Q: The target is thymidine kinase from Actinomycetota, with this sequence: MAELVFHTGPMDSGKSTLALQMDHAQSAHDRQGVRYAMHDRSGGARITSRIGLSVEAVEVTDSLDLYQDIVSRLSRGGRIDYLICDEAQFYRTKQIDQLARVVDDLDIDVYCFGILADFRTELFPGSKRLVELADRVVEPPVSPLCWCGRPATHNARIVDGKLVREGDQVGVGDIGGGSEIHYEVLCRRHHRQGITGEISRATLSEQTLPFDGSRS

The starting minibinder is: RKMTDSELFIEFVEFLADNGEPLDSRLLYLINKNGKLSAKEILEKFKEKYPERYKEFEEYLKKK

Modelled complex:
Amino acid sequence: MAELVFHTGPMDSGKSTLALQMDHAQSAHDRQGVRYAMHDRSGGARITSRIGLSVEAVEVTDSLDLYQDIVSRLSRGGRIDYLICDEAQFYRTKQIDQLARVVDDLDIDVYCFGILADFRTELFPGSKRLVELADRVVEPPVSPLCWCGRPATHNARIVDGKLVREGDQVGVGDIGGGSEIHYEVLCRRHHRQGITGEISRATLSEQTLPFDGSRS
Amino acid sequence: RKMTDSELFIEFVEFLADNGEPLDSRLLYLINKNGKLSAKEILEKFKEKYPERYKEFEEYLKKK
Repeated sequence: MAELVFHTGPMDSGKSTLALQMDHAQSAHDRQGVRYAMHDRSGGARITSRIGLSVEAVEVTDSLDLYQDIVSRLSRGGRIDYLICDEAQFYRTKQIDQLARVVDDLDIDVYCFGILADFRTELFPGSKRLVELADRVVEPPVSPLCWCGRPATHNARIVDGKLVREGDQVGVGDIGGGSEIHYEVLCRRHHRQGITGEISRATLSEQTLPFDGSRS
Repeated sequence: RKMTDSELFIEFVEFLADNGEPLDSRLLYLINKNGKLSAKEILEKFKEKYPERYKEFEEYLKKK
């Protein structure tokens, strides 16, 4: 029986690498897959890992009906055993519903990959719907670490060196005519406290305090 | 308002699923595994095999 599976973790948790590894493993077992991805405004969609692997994917636009797209592909005599859906946090709620129908009606496995919550610690709409509908929600096997050494569980948006908790869910380039926007993964504690890696290193250097080697 | 044969086939698949009789991907593959049947030909096979269900589909299309 087919499943809807949501692989989720913070930024830099290797989700796109895992997506490509799964696609390869399924293909090596004589299964046929279709890949979906979001991209920015500039061209064809791809799934790209941080280690430089990149494969073509079908672009998920706001208007794409995923159920009808799959049926159309099947009607042309194609075989489809599984889907890989990258950046699924950005899919519309309706599109996640369509993926669940692909699983249920067509008996096709669907593997979705995405981050769970935005920098405000609020769920993305696609991620919320996936948590509601998925048969399994799975963490990547390797977690990135907060600067403190604990598992990072939250994405922080940093504007001019400072953690912010407000702003658009999807950031665009320049803000305020030269502001720099960066992202860092943090544990929940340091996300709440607003203590980034850069701030921690600067504070420690200025104080020159002895450490006992324990932090928690 | 004339639907292409491919559009009509997609509507029929959705209709079957919405009425509790989904066509899974294996059945769709077996029906047309050589890619030689057109959407129209596949629909004619369904009409022959499930004439009552296809009549309901035709009525559904009139309301849509």

A: All structures and binding effects here are computed from modelled interfaces, not measured.

Q: The first mutant puts I10K in the binder's first helix and S25E in its second. Is it predicted to bind more strongly than the starting design?

A: No, more weakly. Neither design settles into a reliable pose, so contacts cannot be assigned before or after, and they offer no explanation.

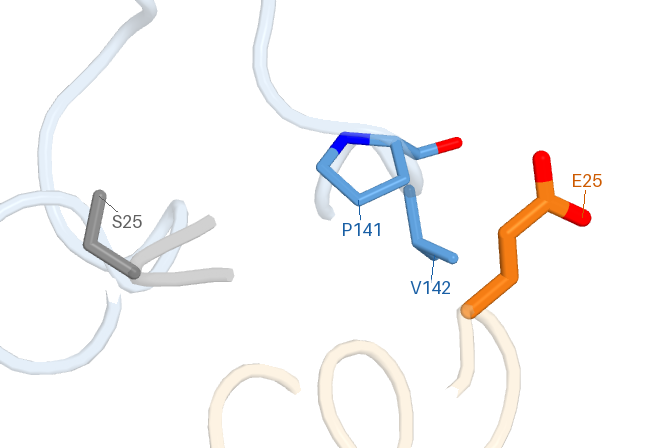
S25E near target Pro141 and Val142, with the old binder laid onto the new pose; in close-ups, old side chains are gray, new ones orange and target residues blue. Here and below, any dashes link polar atoms that lie close in one sampled model; only those that persist from model to model count as bonds in the text.

Q: How would F9I and V13E, both in the starting design's first helix, change engagement with the target?

A: They weaken predicted engagement, and placement stays uncertain. Losing an aromatic ring and adding a charge may leave this helix less able to pack.

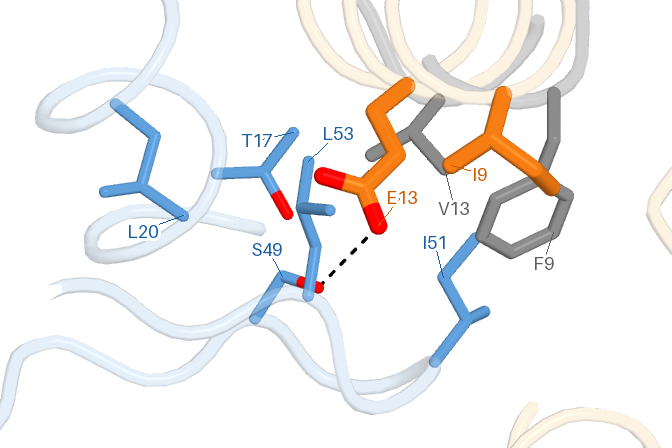
F9I and V13E with target Thr17, Leu20, Ser49, Ile51 and Leu53, the old binder overlaid on the new pose.

Q: What do L23H, in a loop, and S25L do to affinity?

A: They lower predicted affinity. With no dependable pose, the cause is unclear.

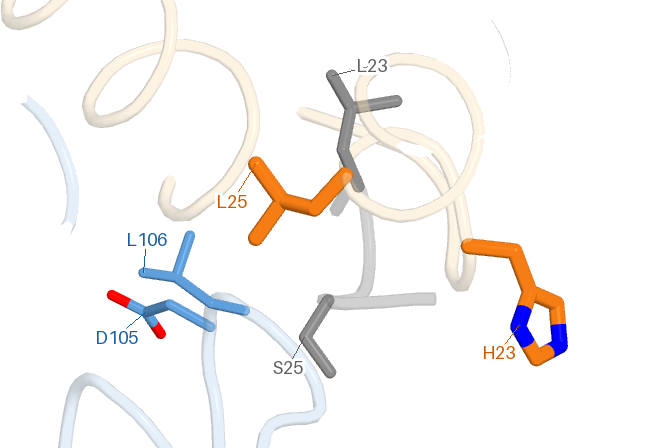
L23H and S25L near target Asp105 and Leu106, the old binder overlaid on the new pose.

Q: Is the mutant with I10L and S25P a stronger binder in the model?

A: No, it is predicted to be weaker, and its position is again unresolved. Proline removes serine's hydroxyl and backbone NH, though either mutation could be responsible.

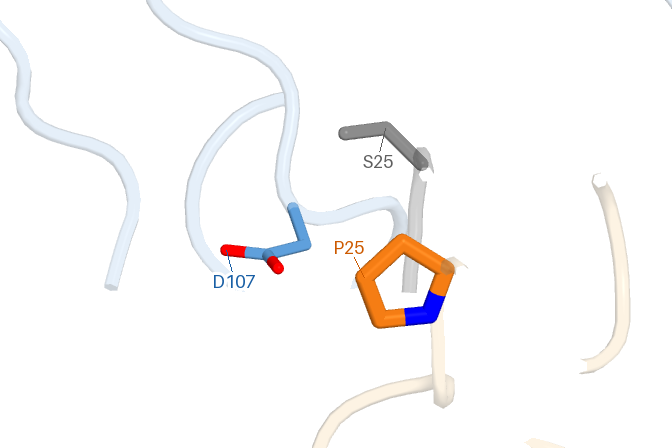
S25P near target Asp107, the old binder overlaid on the new pose.

Q: How would V13L and the loop mutation D24V affect engagement?

A: Modelled engagement weakens. Both add hydrophobic bulk, but no convincing pose emerges to explain the result.

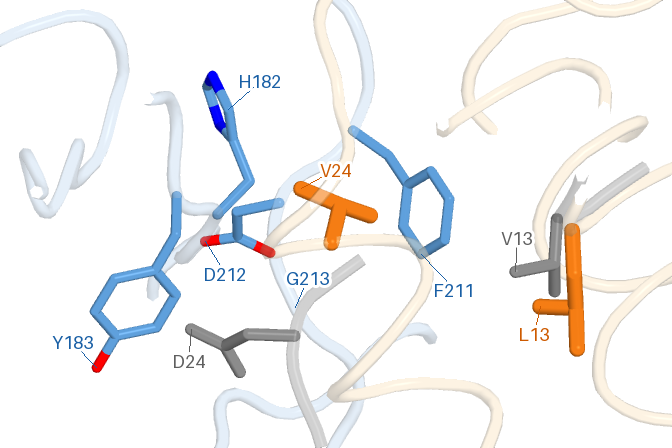
V13L and D24V with target His182, Tyr183, Phe211, Asp212 and Gly213, the old binder overlaid on the new pose.

Q: What do A17N, in the first helix, and K33T, in a loop, do to affinity?

A: Predicted affinity falls, with no trustworthy contacts to interpret. The starting design remains the best design so far.

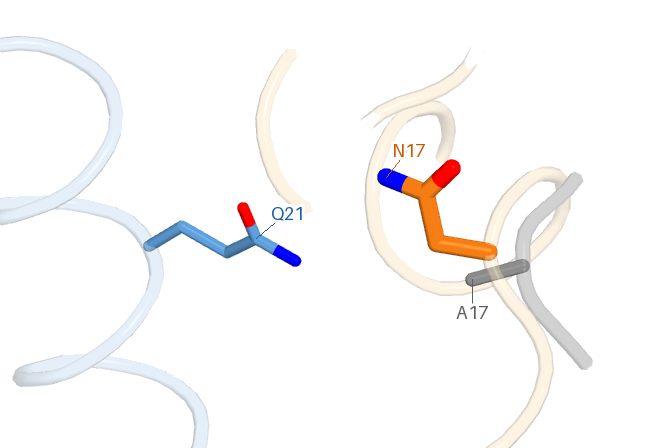
A17N near target Gln21, the old binder overlaid on the new pose.

Q: S6L changes the first helix and L28I the second, where neither old residue has a known partner. Is this mutant a stronger binder?

A: Yes, it is predicted to be stronger, and a well-defined pose appears. Binder Leu6 packs against target Ser72, and binder Ile28 against target Leu74. Nonpolar contact from both helices plausibly anchors the binder on this target helix, though their shares cannot be separated. Both mutations carry forward.

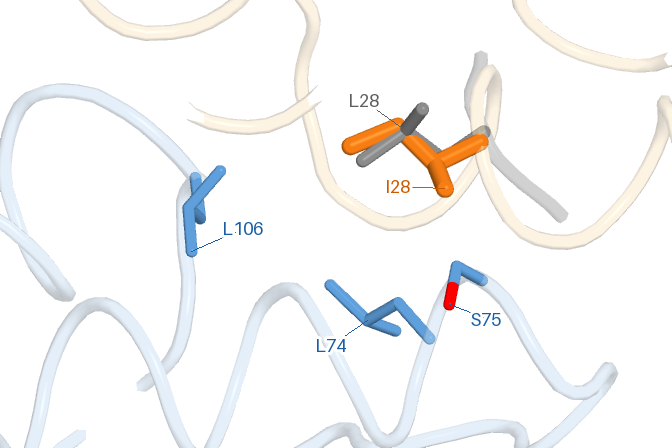
L28I with target Leu74, Ser75 and Leu106.

Q: In that design, binder Leu23 grazes target Asp105 and Leu106, and binder Leu37 grazes target Ser75. How would L23F and L37Q change engagement?

A: They greatly weaken predicted engagement, and the pose becomes unreliable. Such light contacts hardly explain this; the two loop leucines may help hold the binder's own shape.

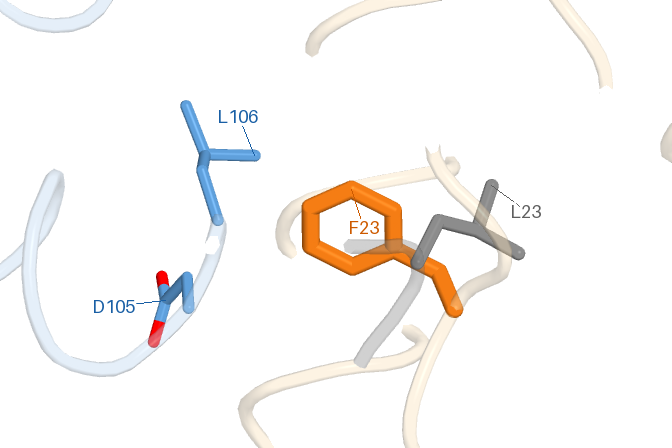
L23F near target Asp105 and Leu106, the mutant overlaid on the earlier design's pose.

Q: Binder Ile10 rests on target Gln68 and Val71. Binder Glu14 lies against target Tyr67 and forms a salt bridge with Arg101. What do I10V and E14K do to affinity?

A: They raise predicted affinity greatly, and both are kept. Val10 retains the old partners and adds Tyr67, while Lys14 packs against Tyr67 and Arg101. Losing a salt bridge would normally cost something. Perhaps the smaller valine lets the helix seat better while lysine's long hydrocarbon stem supplies packing, but neither mutation is tested alone.

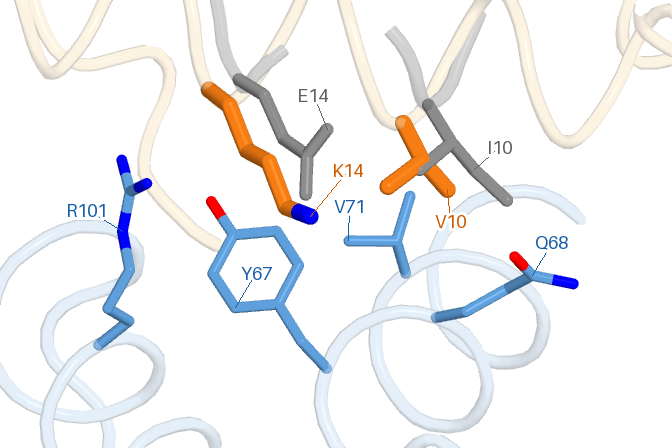
I10V and E14K with target Tyr67, Gln68, Val71 and Arg101.

Q: Binder Leu6 now touches target Gln68 and Ser72, and binder Tyr29 lies on the target loop at Gly78 and Arg79. Is the L6K and Y29R mutant a stronger binder?

A: No, it is predicted to be far weaker, with no stable placement. Both mutations put charge where an uncharged side chain packed, and Arg29 might be repelled by target Arg79.

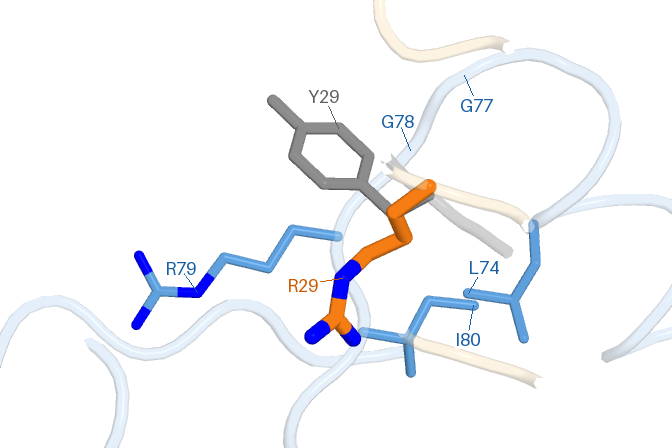
Y29R with target Leu74, Gly77, Gly78, Arg79 and Ile80.

Q: Binder Phe9 contacts target Val71 and Ser75. Binder Asp24 touches target Leu106 and sits close to the like-charged Asp107. How would F9L and D24S change engagement?

A: They strengthen predicted engagement and join the best design so far. Leu9 keeps the Val71 contact, Ser24 only brushes Leu106, and neighboring binder Ser25 gains a hydrogen bond to the backbone of target Ile80. Relief of charge repulsion is a plausible reason, although the smaller residue at position 9 may also help.

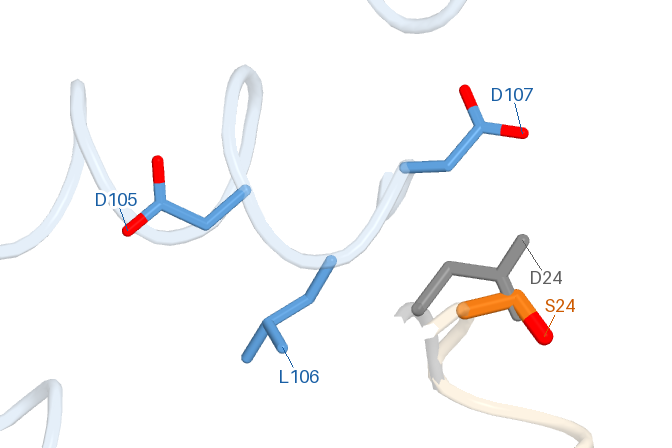
D24S with target Asp105, Leu106 and Asp107.

Q: Binder Leu6 sits against target Ser72, and binder Lys14 against target Tyr67 and Arg101. What do L6Q and K14Q do to affinity?

A: Predicted affinity drops steeply, and the pose is no longer dependable. Polar amides may be poor substitutes for the packing that leucine and lysine's stem provide.

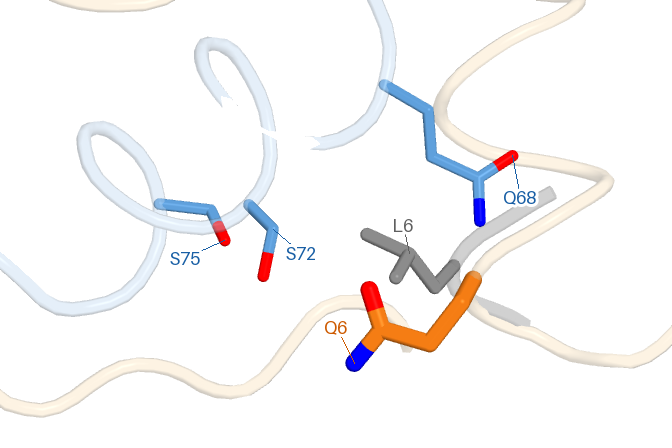
L6Q with target Gln68, Ser72 and Ser75, the mutant overlaid on the earlier design's pose.

Q: K14E restores the original glutamate beside target Tyr67 and Arg101, and A17K replaces an alanine that packs against target Asp105. Is this mutant a stronger binder?

A: No, it is far weaker in the prediction and has no reliable pose. The charges look complementary, but lysine may crowd a spot that fits alanine, and glutamate may pack less well than Lys14.

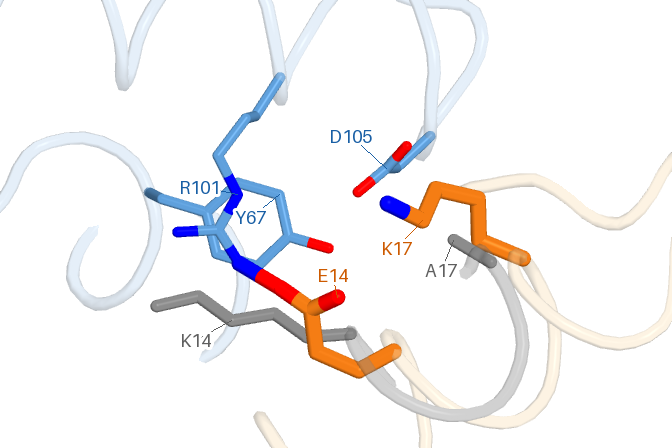
K14E and A17K with target Tyr67, Arg101 and Asp105.

Q: How would K14G and L23N change engagement, given binder Lys14's packing on target Tyr67 and Arg101, and binder Leu23's faint contact with Asp105 and Leu106?

A: They weaken modelled engagement sharply. Gly14 makes a backbone hydrogen bond to Tyr67, and Asn23 skims target Asp107. Elsewhere, binder Val13 leaves Tyr67 and binder Ser25 loses its bond to Ile80. Binder Asp18 gives up a salt bridge with Arg101 and ends up near the like-charged Asp105. The whole binder seems to shift, perhaps because glycine removes packing and loosens the helix, or because the loop needs its leucine.

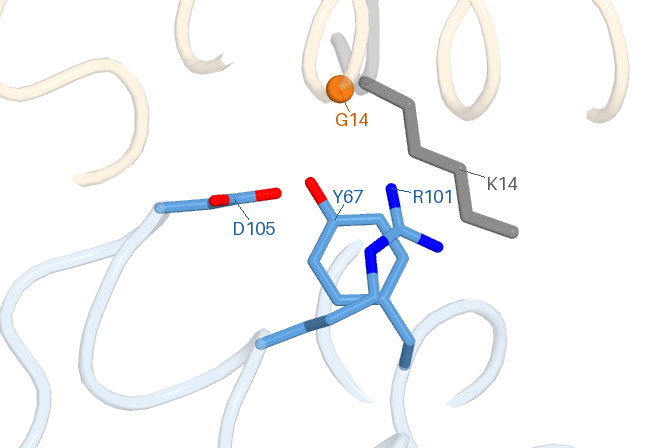
K14G with target Tyr67, Arg101 and Asp105.

Q: Binder Ala17 packs against target Asp105, while binder Lys33 just reaches target Gly77. What do A17K and K33R do to affinity?

A: They lower predicted affinity by a large margin. Lys17 still touches Asp105 and adds a hydrogen bond to the backbone of target Asp104, and Arg33 stays marginal at Gly77, but binder Val13 loses Tyr67. Both mutants containing A17K fare much worse, which suggests that a long side chain here displaces the helix, though each carries another mutation.

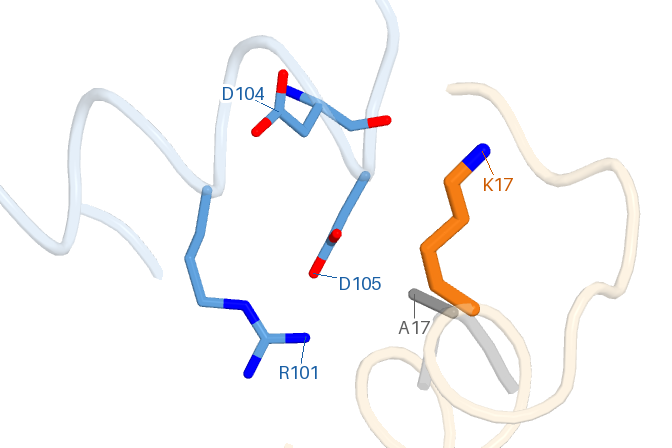
A17K with target Arg101, Asp104 and Asp105.

Q: Binder Asp18 forms a salt bridge with target Arg101, and binder Asn32 hydrogen-bonds to the backbone of target Ser75. Is the D18E and N32D mutant a stronger binder?

A: No, it is expected to be far weaker, and the pose becomes uncertain. Aspartate cannot donate a hydrogen bond to a backbone carbonyl as asparagine can, and the longer glutamate may misalign the salt bridge. Either could account for it.

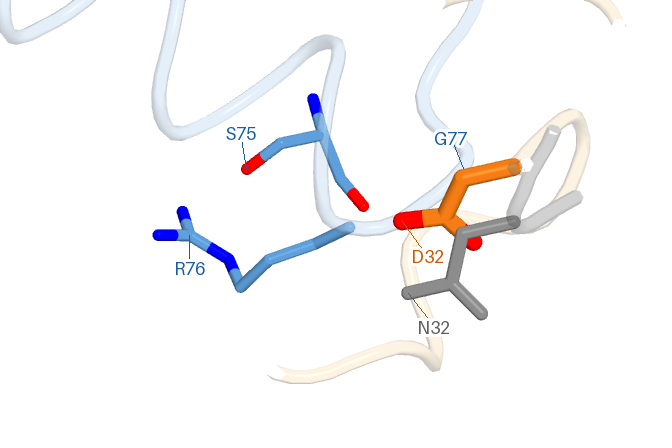
N32D with target Ser75, Arg76 and Gly77, the mutant overlaid on the earlier design's pose.

Q: Binder Val13 touches target Tyr67, and Pro22, in a binder loop, touches target Asp105. How would V13I and P22K change engagement?

A: They strengthen predicted engagement, and both are kept. Ile13 packs against target Val71 instead, Lys22 has no persistent partner, and binder Ser25 loses its packing on Leu106. Isoleucine may fill the space beside Val71 better, or lysine may favor the nearby acidic residues from a distance; the contacts do not settle it.

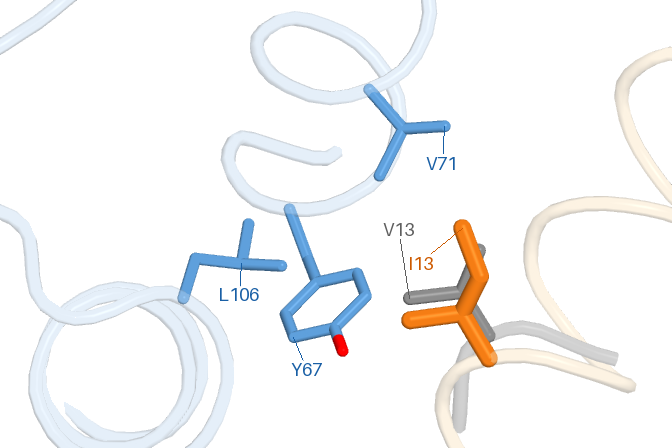
V13I with target Tyr67, Val71 and Leu106.

Q: Which design is best overall?

A: That last mutant, which carries S6L, F9L, I10V, V13I, E14K, P22K, D24S and L28I. It has a well-defined modelled interface and is predicted to bind far better than the start. Its sequence is: RKMTDLELLVEFIKFLADNGEKLSSRLIYLINKNGKLSAKEILEKFKEKYPERYKEFEEYLKKK

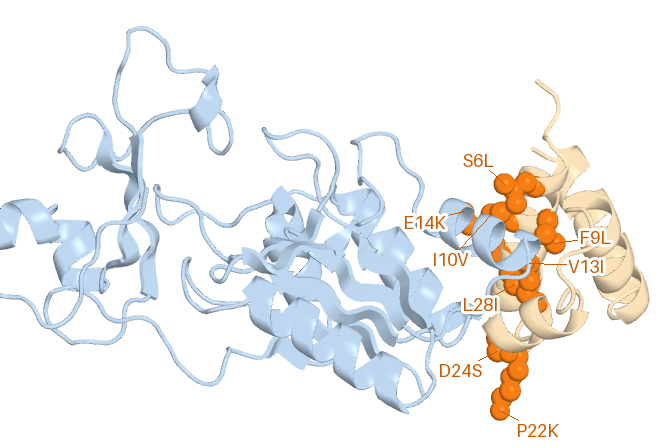
The whole final complex, with the target pale blue, the binder pale orange and side chains that differ from the start as orange spheres.

Q: What does this target want from a binder?

A: The predictions favor aliphatic side chains along the target helix from Tyr67 to Ser75. Binder Leu6, Leu9, Val10 and Ile13 gather around Val71, while Ile28 covers Leu74 and Ile42 meets Ser75. Beside them, the models favor a long stem at binder position 14 against target Tyr67 and Arg101, a small residue at 17 against Asp105, and aspartate at 18 to pair with Arg101.

At the other edge, the favored design offers hydrogen bonds to the target's backbone, from binder Ser25 to Ile80 and Leu106 and from binder Asn32 to Ser75. Its Tyr29 ring lies on target Gly77 and Arg79, and position 24 is neutral near target Asp107.

The predictions disfavor polar or charged residues at binder position 6, shorter ones at 14, lysine at 17, arginine at 29, aspartate at 32 and replacing Leu23. Because every mutant pairs two mutations, these preferences are inferences, and an apparent charge match is no guarantee of better predicted binding.